Optimizing a nanobody against a NADAR family protein, one design at a time

Target, a NADAR family protein from Bacteria: MVSGFQEESWRQVREQIVLCGNFQKFLQNPPLRSFLLQTGDRILVEANPYDRIWGIGMSKYQSGIQDPGNWRGLNLLGFALMQVRTMLRSLANQGDTGW
Starting design, a nanobody numbered sequentially from its first residue: QVQLQESGGGLVQPGGSLRLSCAASGSKFPPDVMGWYRQDPGKGRELVALIFIVGLTIYAGSVKGRFTISRDNAKNTVYLEMSSLKPEDTAVYYCNAYLFPGPIDISEFWGQGTQVTVSS

Structure prediction before any mutation:
């Protein structure tokens, strides 16, 4: 099976799909957009003990969750949301006089 | 580091067409996302279209069906083909690019803008 090499090839594609989909979701839903923008520059974490790809492989109740060195997963969803947040903020910042 | 150079703007009559181009230089890899924003005086900057490195696209509702975004990753260039142009499309169009070198490392780049004027 070509799982290892295929997984690396798919990593960028699946990350882009998640990024694109979440950008559309937040762009089209003002309450969700405002909520995401209100998180400022905080590192967003998908605390899921059972998901080591999209989450950090830890529950929100575990000690050390705030230190990325302790994470057991990649947190791809958390990072995708941080990327979406930056892209959405660009709209507000570029229209600073009217917004 | 990354520099974006737009071209293709100008004056056109309603119903006409224009093709905008934006070349990215100084980047070792193609940007993860490229796109176009526009700004009308007295309004905030609005998204026109984005294209992701894998070819996924997003369009603002106001341009869907009339504008087509595409990219050539070998040339690090994004294109906006604009047709059925209306006076409300008049704006400065800005090329934009995002690179994500790491999970929390986000680089954003903007072009200087190119004027598109749709006037009878």
């Amino acid at each position: 099976m070509v799982s290892g090499f295929q997984e690396e090839s798919w990593r960028q594609v699946r990350e882009q799909i998640v990024l694109c989909g979440n950008f559309q979701k937040f762009l089209q839903n003002p309450p969700l957009r405002s909520f995401l923008l209100q998180t400022g520059d905080r590192i967003l974490v998908e605390a899921n003990p059972y998901d080591r790809i999209w989450g950090i492989g830890m529950s929100k109740y575990q000690s050390g969750i705030q230190d990325p060195g302790n994470w057991r997963g990649l947190n791809l969803l958390g990072f995708a949301l941080m990327q979406v947040r930056t892209m959405l903020r660009s709209l507000a910042n570029q229209g600073d006089t009217g917004w | 580091q990354v520099q974006l150079q737009e071209s293709g703007g100008g004056l056109v009559q309603p119903g006409g067409s224009l093709r905008l181009s934006c070349a990215a230089s100084g980047s070792k890899f193609p940007p993860d996302v490229m796109g176009w924003y526009r700004q009308d005086p007295g309004k905030g900057r609005e998204l026109v279209a984005l294209i992701f490195i894998v070819g996924l696209t997003i369009y603002a509702g106001s341009v869907k069906g009339r504008f087509t975004i595409s990219r050539d990753n070998a040339k690090n260039t994004v294109y906006l083909e604009m047709s059925s142009l209306k006076p409300e499309d008049t704006a400065v169009y800005y090329c934009n690019a995002y690179l994500f070198p790491g999970p929390i490392d986000i680089s954003e780049f903007w072009g200087q803008g190119t004027q598109v004027t749709v006037s009878s």
Every structure described here, and every rise, fall or standstill in binding, is a computational estimate, not a measurement.

The first design carried L56N in CDR2 plus Y98H, F100E and P103W in CDR3. On this prediction, L56N+Y98H+F100E+P103W would make binding much weaker. In the starting design, L56 packed on the target's I17 and C20, Y98 packed on M87 and hydrogen-bonded to S90, F100 sat against L19 and Q83, and P103 touched F79. The model could not place the mutant with confidence, so no new contacts can be read. Polar or charged groups at 56 and 100 probably suited their greasy neighbors poorly, but four mutations came together and none can be singled out. The starting design remained the running best.

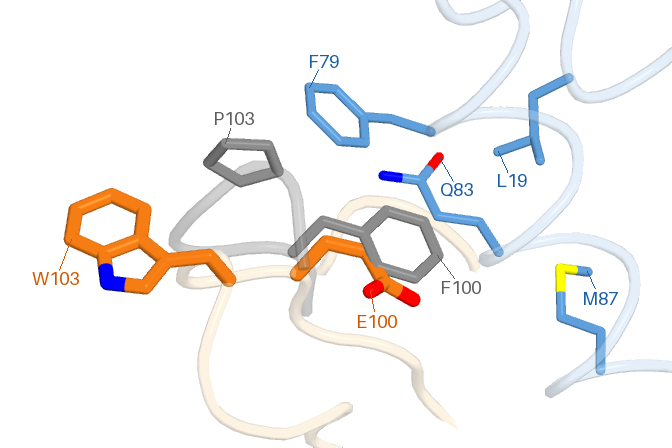
Close-up of P103W and F100E laid onto the earlier design's pose, with the old side chains in gray, the new ones in orange and the target's L19, F79, Q83 and M87 in blue. In every panel, a dashed line is a polar contact in that particular model; the description keeps to bonds found in a majority of the models.

The next design joined F52S in CDR2 with P103F in CDR3. Note: F52S+P103F is expected to weaken the complex with the target considerably. Before the change, F52 lay against the target's Q16, L19 and C20, while P103 packed on F79. Again the model gave no trustworthy placement for the mutant. Serine is small and polar, so it likely could not replace the broad greasy surface of F52, though the share owed to P103F is unknown. The starting design was kept.

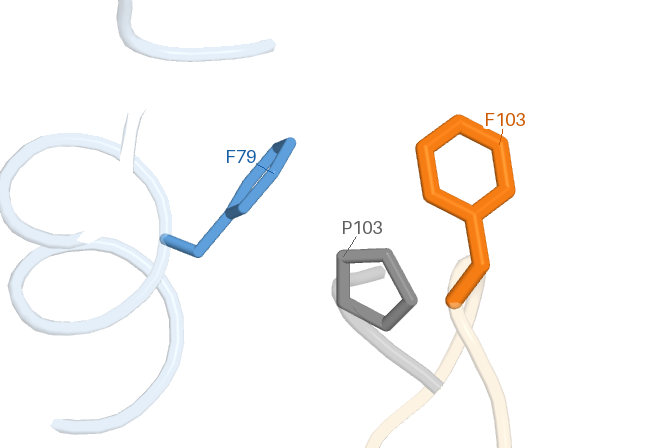
Close-up of P103F laid onto the earlier design's pose, with the target's F79.

Two isoleucines then became tyrosines: I58Y in CDR2 and I106Y in CDR3. Computationally, the binder carrying I58Y+I106Y bound very unfavorably compared with the running best. I58 had packed on the target's C20, F23 and Q24, and I106 on Q83 and T86. The mutant's pose was too uncertain to show what the tyrosines did. One plausible reason is size, since tyrosine is much bulkier than isoleucine and both positions were already in contact with the target. The starting design still stood.

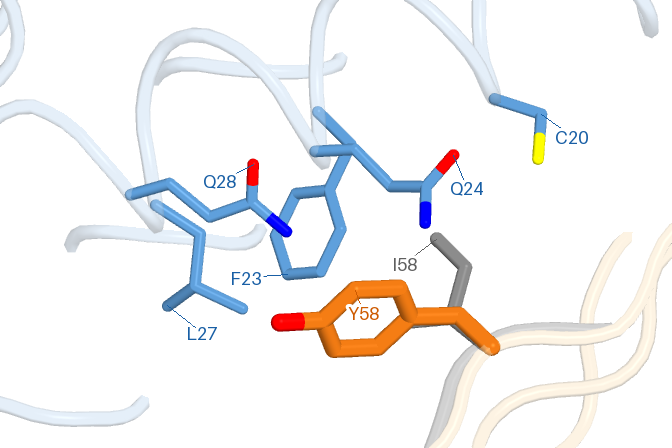
Close-up of I58Y laid onto the earlier design's pose, with the target's C20, F23, Q24, L27 and Q28.

The following design combined V54A in CDR2 with P103R in CDR3. Computed for V54A+P103R: tighter binding to the target. V54 had packed on the target's V13 and Q16, and the smaller A54 kept only Q16. P103 had touched F79 alone. R103 still packed on F79, added L76, formed a salt bridge with E15 and made a hydrogen bond from its backbone to Q83. Nearby, I104 lost its packing on M82. The pairing of positive arginine with negative E15 probably helped, although the two mutations were not tested apart. This design became the running best, so A54 and R103 were carried forward.

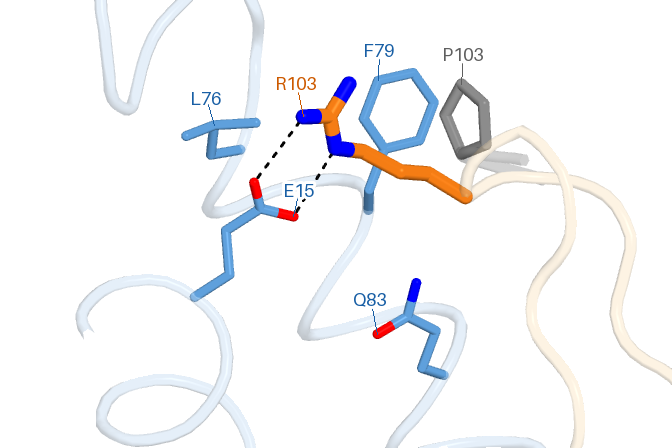
Close-up of P103R, with the target's E15, L76, F79 and Q83.

Next came D32I in CDR1 and I106R in CDR3. Introducing D32I+I106R is predicted to lower binding to the target sharply. D32 had only grazed the target's Q16, whereas I106 packed on M82, Q83 and T86. No reliable pose emerged for the mutant. The likelier source of trouble is I106R, which put a charge where a greasy side chain had been packing, but the pair was not separated. The running best did not change.

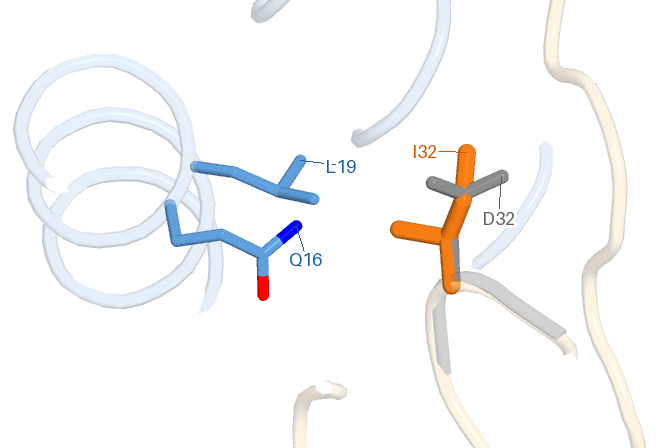
Close-up of D32I laid onto the earlier design's pose, with the target's Q16 and L19.

Another design changed L50I and L56K in CDR2 together with R103M and I106L in CDR3. Honestly, the L50I+L56K+R103M+I106L mutant looks like a large step backward in the model. L50 had packed on the target's F23, L56 on Q16, I17 and C20, and I106 on M82, Q83 and T86. R103 had held its salt bridge with E15, its packing on L76 and F79 and its backbone hydrogen bond to Q83. The mutant could not be placed confidently. Uncharged methionine cannot form that salt bridge, and this may have contributed, alongside three other changes. The running best was retained.

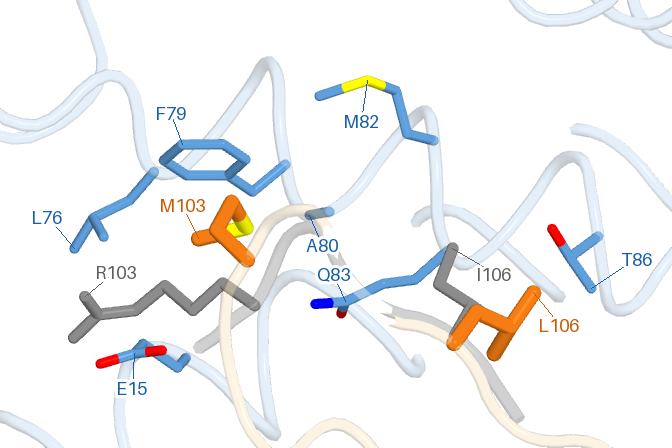
Close-up of R103M and I106L laid onto the earlier design's pose, with the target's E15, L76, F79, A80, M82, Q83 and T86.

I58V in CDR2 was then tried with Y98L, F100S and R103T in CDR3. On this prediction, I58V+Y98L+F100S+R103T would make binding far weaker. The residues replaced had covered much of the site: I58 on the target's C20, F23 and Q24, Y98 on M87 with a hydrogen bond to S90, F100 on L19 and Q83, and R103 on E15, L76, F79 and Q83. What the new side chains did is unclear, because the pose was not dependable. Three of the four were plainly smaller, and threonine has no charge to pair with E15, so lost surface and charge are reasonable suspects. The running best held.

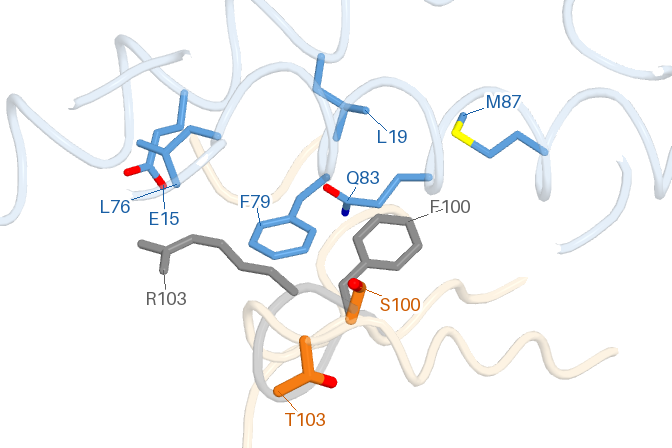
Close-up of R103T and F100S, with the target's E15, L19, L76, F79, Q83 and M87.

The next set was I53Q in CDR2 with F100L, R103P and I104R in CDR3. Note: I53Q+F100L+R103P+I104R is expected to weaken the complex with the target. Q53 only brushed Q16, where I53 had packed and made a backbone hydrogen bond. L100 had just marginal contact with L19 and Q83. P103 kept F79 but lost E15, L76 and Q83. I104 had packed on I43 and F79; R104 instead packed on M82 and hydrogen-bonded to the backbone of D41. The binder also shifted, and V33 lost M87. Losing the charge pairing at 103 is one likely cost among several. The running best stayed in place.

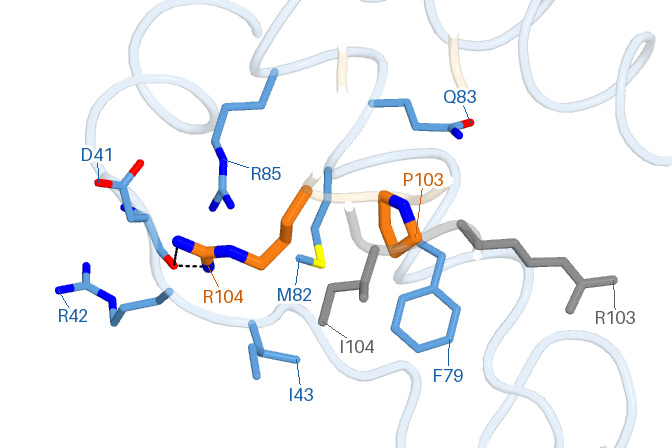
Close-up of R103P and I104R, with the target's D41, R42, I43, F79, M82, Q83 and R85.

I58L in CDR2 and E108I in CDR3 were paired next. Computationally, the binder carrying I58L+E108I bound favorably compared with the running best. L58 kept all of I58's contacts, with the target's C20, F23 and Q24. E108 had hydrogen-bonded to S90; I108 packed on S90 and T86 instead. The binder shifted, so R45 and W110 gained hydrogen bonds to Q94 and S90, and L47 reached L27, while V33 lost M87 and A54 lost its packing on Q16. A greasy, uncharged side chain at 108 may have suited this patch better, though the pair was not split. L58 and I108 joined the running best.

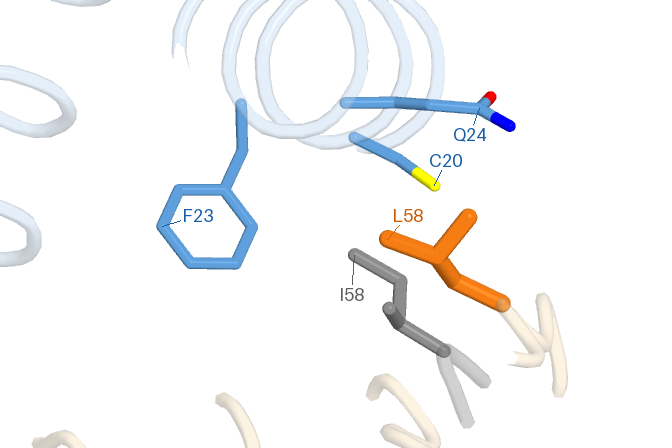
Close-up of I58L, with the target's C20, F23 and Q24.

The following design altered four CDR2 positions: L50I, I53V, A54L and L58F. Computed for L50I+I53V+A54L+L58F: much weaker binding to the target. I50 still packed on F23. V53 packed on Q16, which I53 had only skimmed, and L54 packed on Q12, V13 and Q16, where A54 had made a backbone hydrogen bond to Q16. F58 kept Q24 but exchanged C20 and F23 for L27 and Q28. Elsewhere, I108 lost S90 and W110 lost L91. Larger phenylalanine may have fitted poorly at 58, but the extra contacts at 53 and 54 leave the size of the predicted drop only partly explained. The running best was unchanged.

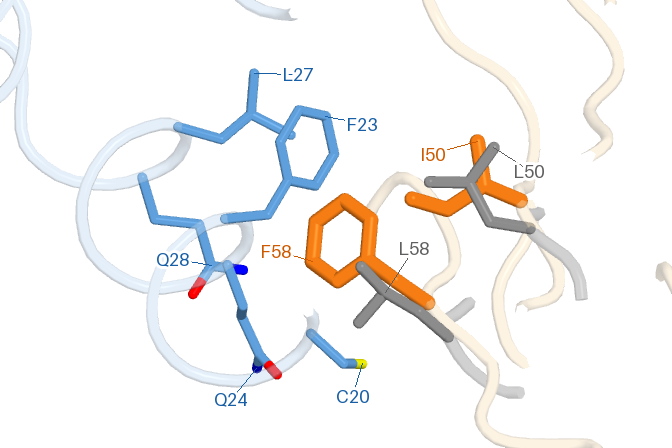
Close-up of L58F and L50I, with the target's C20, F23, Q24, L27 and Q28.

L50F in CDR2 was then joined with I108V in CDR3. Introducing L50F+I108V is predicted to lower binding to the target. F50 packed on F23, as L50 had, and also reached M87 and L91. V108 kept S90 but lost T86, as might be expected of a shorter side chain. The pose moved: V33 regained M87, while W110 lost its hydrogen bond to S90 and L47 lost L27. The gains at 50 evidently did not pay for the rest, and the contacts do not say which mutation mattered more. The running best carried on.

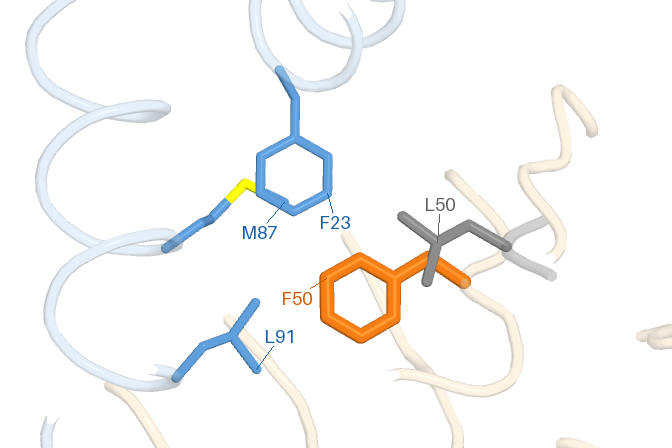
Close-up of L50F, with the target's F23, M87 and L91.

A54V in CDR2 and I108E in CDR3 made up the next design. Honestly, the A54V+I108E mutant looks like a step backward in the model. V54 packed on Q12, V13 and Q16, in place of A54's backbone hydrogen bond to Q16. E108 hydrogen-bonded to S90 but gave up I108's packing on T86 and S90. As the pose shifted, R45 lost its contacts with Q94. Since valine touched more of the target than alanine had, the return of a charge at 108 is the likelier drawback, though this remains an inference. The running best kept A54 and I108.

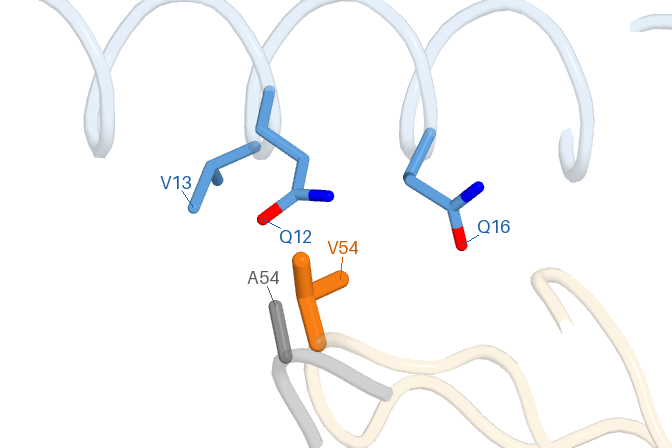
Close-up of A54V, with the target's Q12, V13 and Q16.

Next, L58S in CDR2 was combined with Y98W in CDR3. On this prediction, L58S+Y98W would make binding much weaker. S58 held on to F23 but lost C20 and Q24. W98 packed on T86, M87 and S90, where Y98 had packed on M87 only. The binder shifted, and A54 lost its backbone hydrogen bond to Q16. Serine is probably too small and polar to fill the greasy spot that L58 had occupied; the wider reach of W98 did not make up for it. The running best was not replaced.

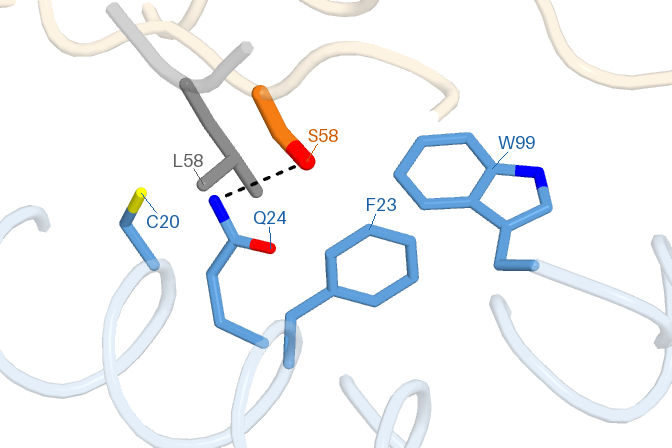
Close-up of L58S, with the target's C20, F23, Q24 and W99.

I53K and A54V in CDR2 were then brought together with Y98L and F100L in CDR3. Note: I53K+A54V+Y98L+F100L is expected to strengthen the complex with the target. K53 lightly touched Q12 and Q16, where I53 had grazed Q16 alone. V54 kept the backbone hydrogen bond to Q16 and added packing on V13 and Q16. L98 still packed on M87, while L100 kept Q83 but lost L19. I108 gained M87. The added greasy contact from valine is a plausible help, but the four mutations cannot be ranked. All four entered the running best, returning position 54 to its original valine.

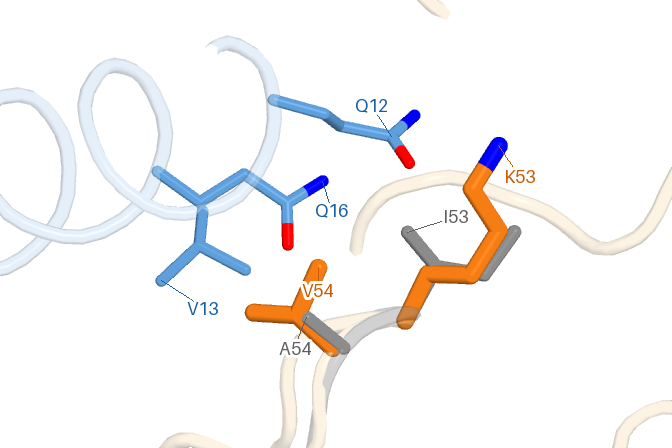
Close-up of A54V and I53K, with the target's Q12, V13 and Q16.

Two CDR3 mutations followed, L98E and I108S. Computationally, the binder carrying L98E+I108S bound unfavorably compared with the running best. E98 still packed on M87. S108 hydrogen-bonded to S90 but lost I108's packing on T86, M87 and S90. D32 gained a backbone hydrogen bond to Q16. Both mutations put polar groups beside greasy M87, which probably cost more than the new hydrogen bonds returned. The running best remained as it was.

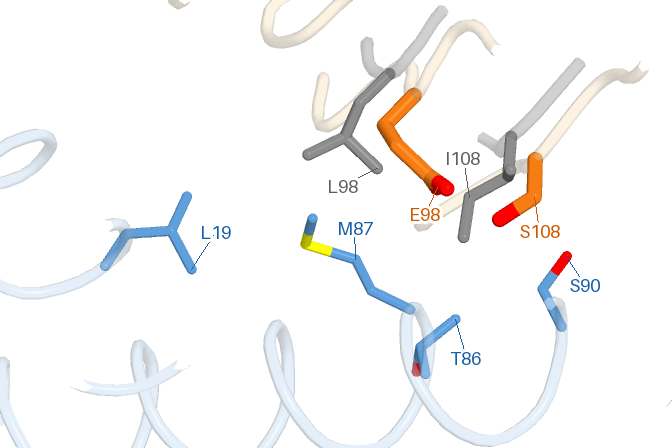
Close-up of I108S and L98E, with the target's L19, T86, M87 and S90.

The next design held K53R in CDR2 and G102S, R103P and I108E in CDR3. Computed for K53R+G102S+R103P+I108E: far weaker binding to the target. R53 made a backbone hydrogen bond to Q16, and S102 just met Q83, where G102 had no steady contact. P103 packed on F79 and M82 but lost the salt bridge with E15, the packing on L76 and the backbone hydrogen bond to Q83. E108 exchanged its packing for a hydrogen bond to S90. The lost charge pairing at 103 and the added charge at 108 both look unhelpful, yet neither was isolated. The running best persisted.

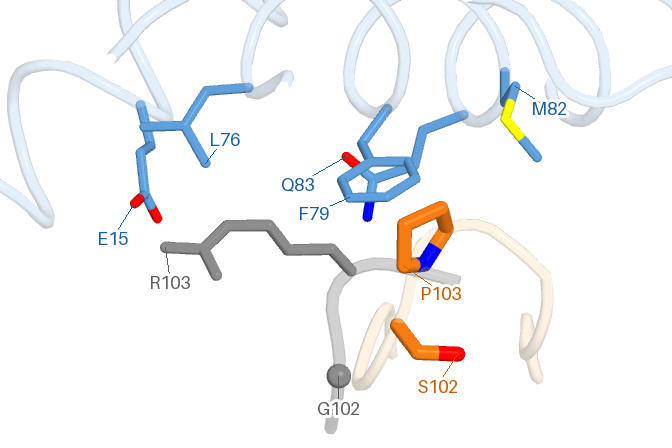
Close-up of R103P and G102S, with the target's E15, L76, F79, M82 and Q83.

V54L in CDR2 was paired with I106V in CDR3. Introducing V54L+I106V is predicted to lower binding to the target. L54 packed on V13 and Q16 and added Q12, but the backbone hydrogen bond to Q16 disappeared. V106 packed on Q83 and T86 just as I106 had, and L56 gained C20. The missing hydrogen bond may account for part of the fall; the contacts otherwise explain little. The running best was left alone.

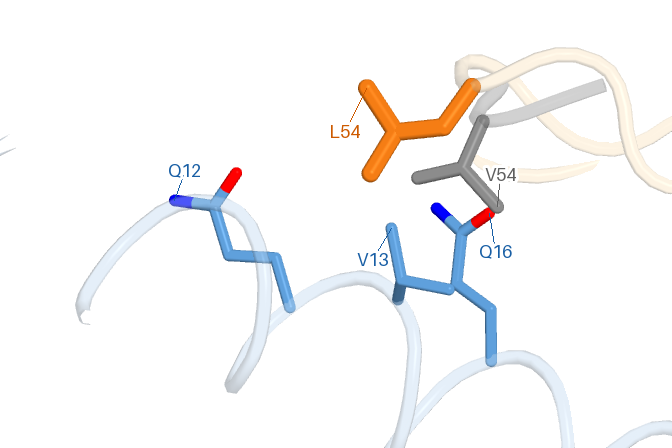
Close-up of V54L, with the target's Q12, V13 and Q16.

I106H and I108L, both in CDR3, formed another pair. Honestly, the I106H+I108L mutant looks like a step backward in the model. H106 kept I106's packing on Q83 and T86 and added a hydrogen bond to T86. L108 kept all of I108's contacts, with T86, M87 and S90. D32 gained a backbone hydrogen bond to Q16, and L56 swapped Q16 for C20. These contacts do not explain the predicted loss. The running best stood.

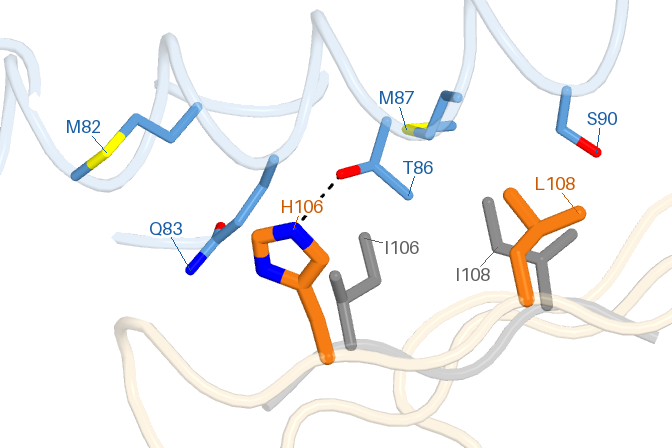
Close-up of I108L and I106H, with the target's M82, Q83, T86, M87 and S90.

The next design changed four CDR2 residues: L50Y, K53R, V54D and L56F. On this prediction, L50Y+K53R+V54D+L56F would make binding much weaker. L50 had packed on F23, K53 had lightly touched Q12 and Q16, V54 had packed on V13 and Q16 with its backbone hydrogen bond to Q16, and L56 had packed on Q16 and I17. The mutant had no dependable pose. Placing charged aspartate beside greasy V13 was probably unfavorable, but bulkier groups at 50 and 56 arrived with it. The running best was kept.

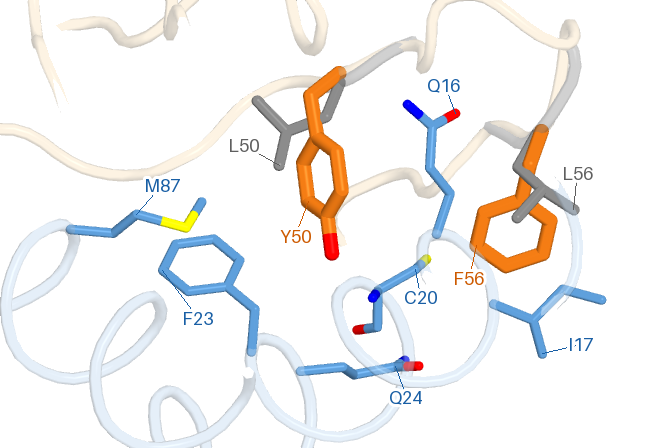
Close-up of L50Y and L56F laid onto the earlier design's pose, with the target's Q16, I17, C20, F23, Q24 and M87.

The overall best was therefore the design that brought in I53K+A54V+Y98L+F100L: QVQLQESGGGLVQPGGSLRLSCAASGSKFPPDVMGWYRQDPGKGRELVALIFKVGLTLYAGSVKGRFTISRDNAKNTVYLEMSSLKPEDTAVYYCNALLLPGRIDISIFWGQGTQVTVSS
Against the starting design it carries I53K, I58L, Y98L, F100L, P103R and E108I, and it is predicted to bind much more strongly. Its modelled interface is only moderately confident.

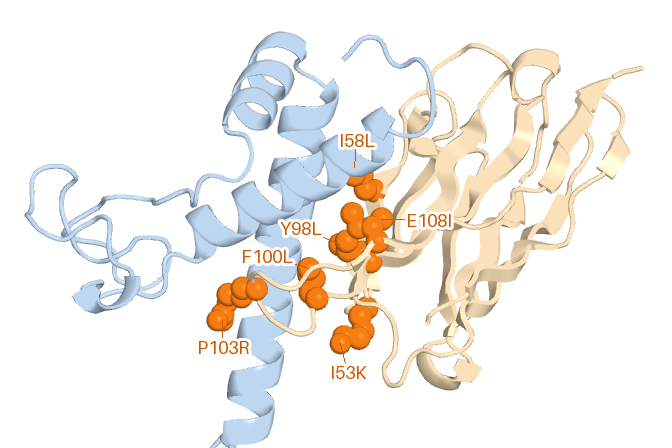
The whole final complex, with the target in pale blue, the binder in pale orange and the side chains that differ from the start as orange spheres.

What this target wants, as far as the predictions go, is a largely greasy binding surface with one well-placed positive charge. In CDR2, they favor leucine at 50, 56 and 58, facing F23, I17 and Q24, and phenylalanine at 52, against Q16, L19 and C20. Every replacement tried at 50, 52 and 56 came in a weaker design, always with other mutations. At 58, leucine arrived in a stronger design, while valine, serine, tyrosine and phenylalanine came in weaker ones. Valine suits 54, beside V13 and Q16, but it appeared in both a weaker and a stronger design, so its partners matter. Lysine at 53 is a tentative choice, since its contact is slight.

In CDR3, arginine at 103 is the clearest preference: it can pair with E15 while packing on L76 and F79, and no design that replaced it was predicted to improve. Isoleucine is favored at 106, against Q83 and T86, and at 108, against T86, M87 and S90. Even similar greasy side chains there came in weaker designs. Leucine at 98 and 100 is supported more loosely, because each also appeared in a weaker design. The framework helps too, with R45 and W110 meeting L91 and Q94.

The predictions advise against charged or small polar groups in the greasy patches, and against giving up the charge at 103. They also caution that more contacts, or an extra hydrogen bond, need not mean stronger predicted binding. Most mutations were tested in company, so these are preferences to test singly, not rules.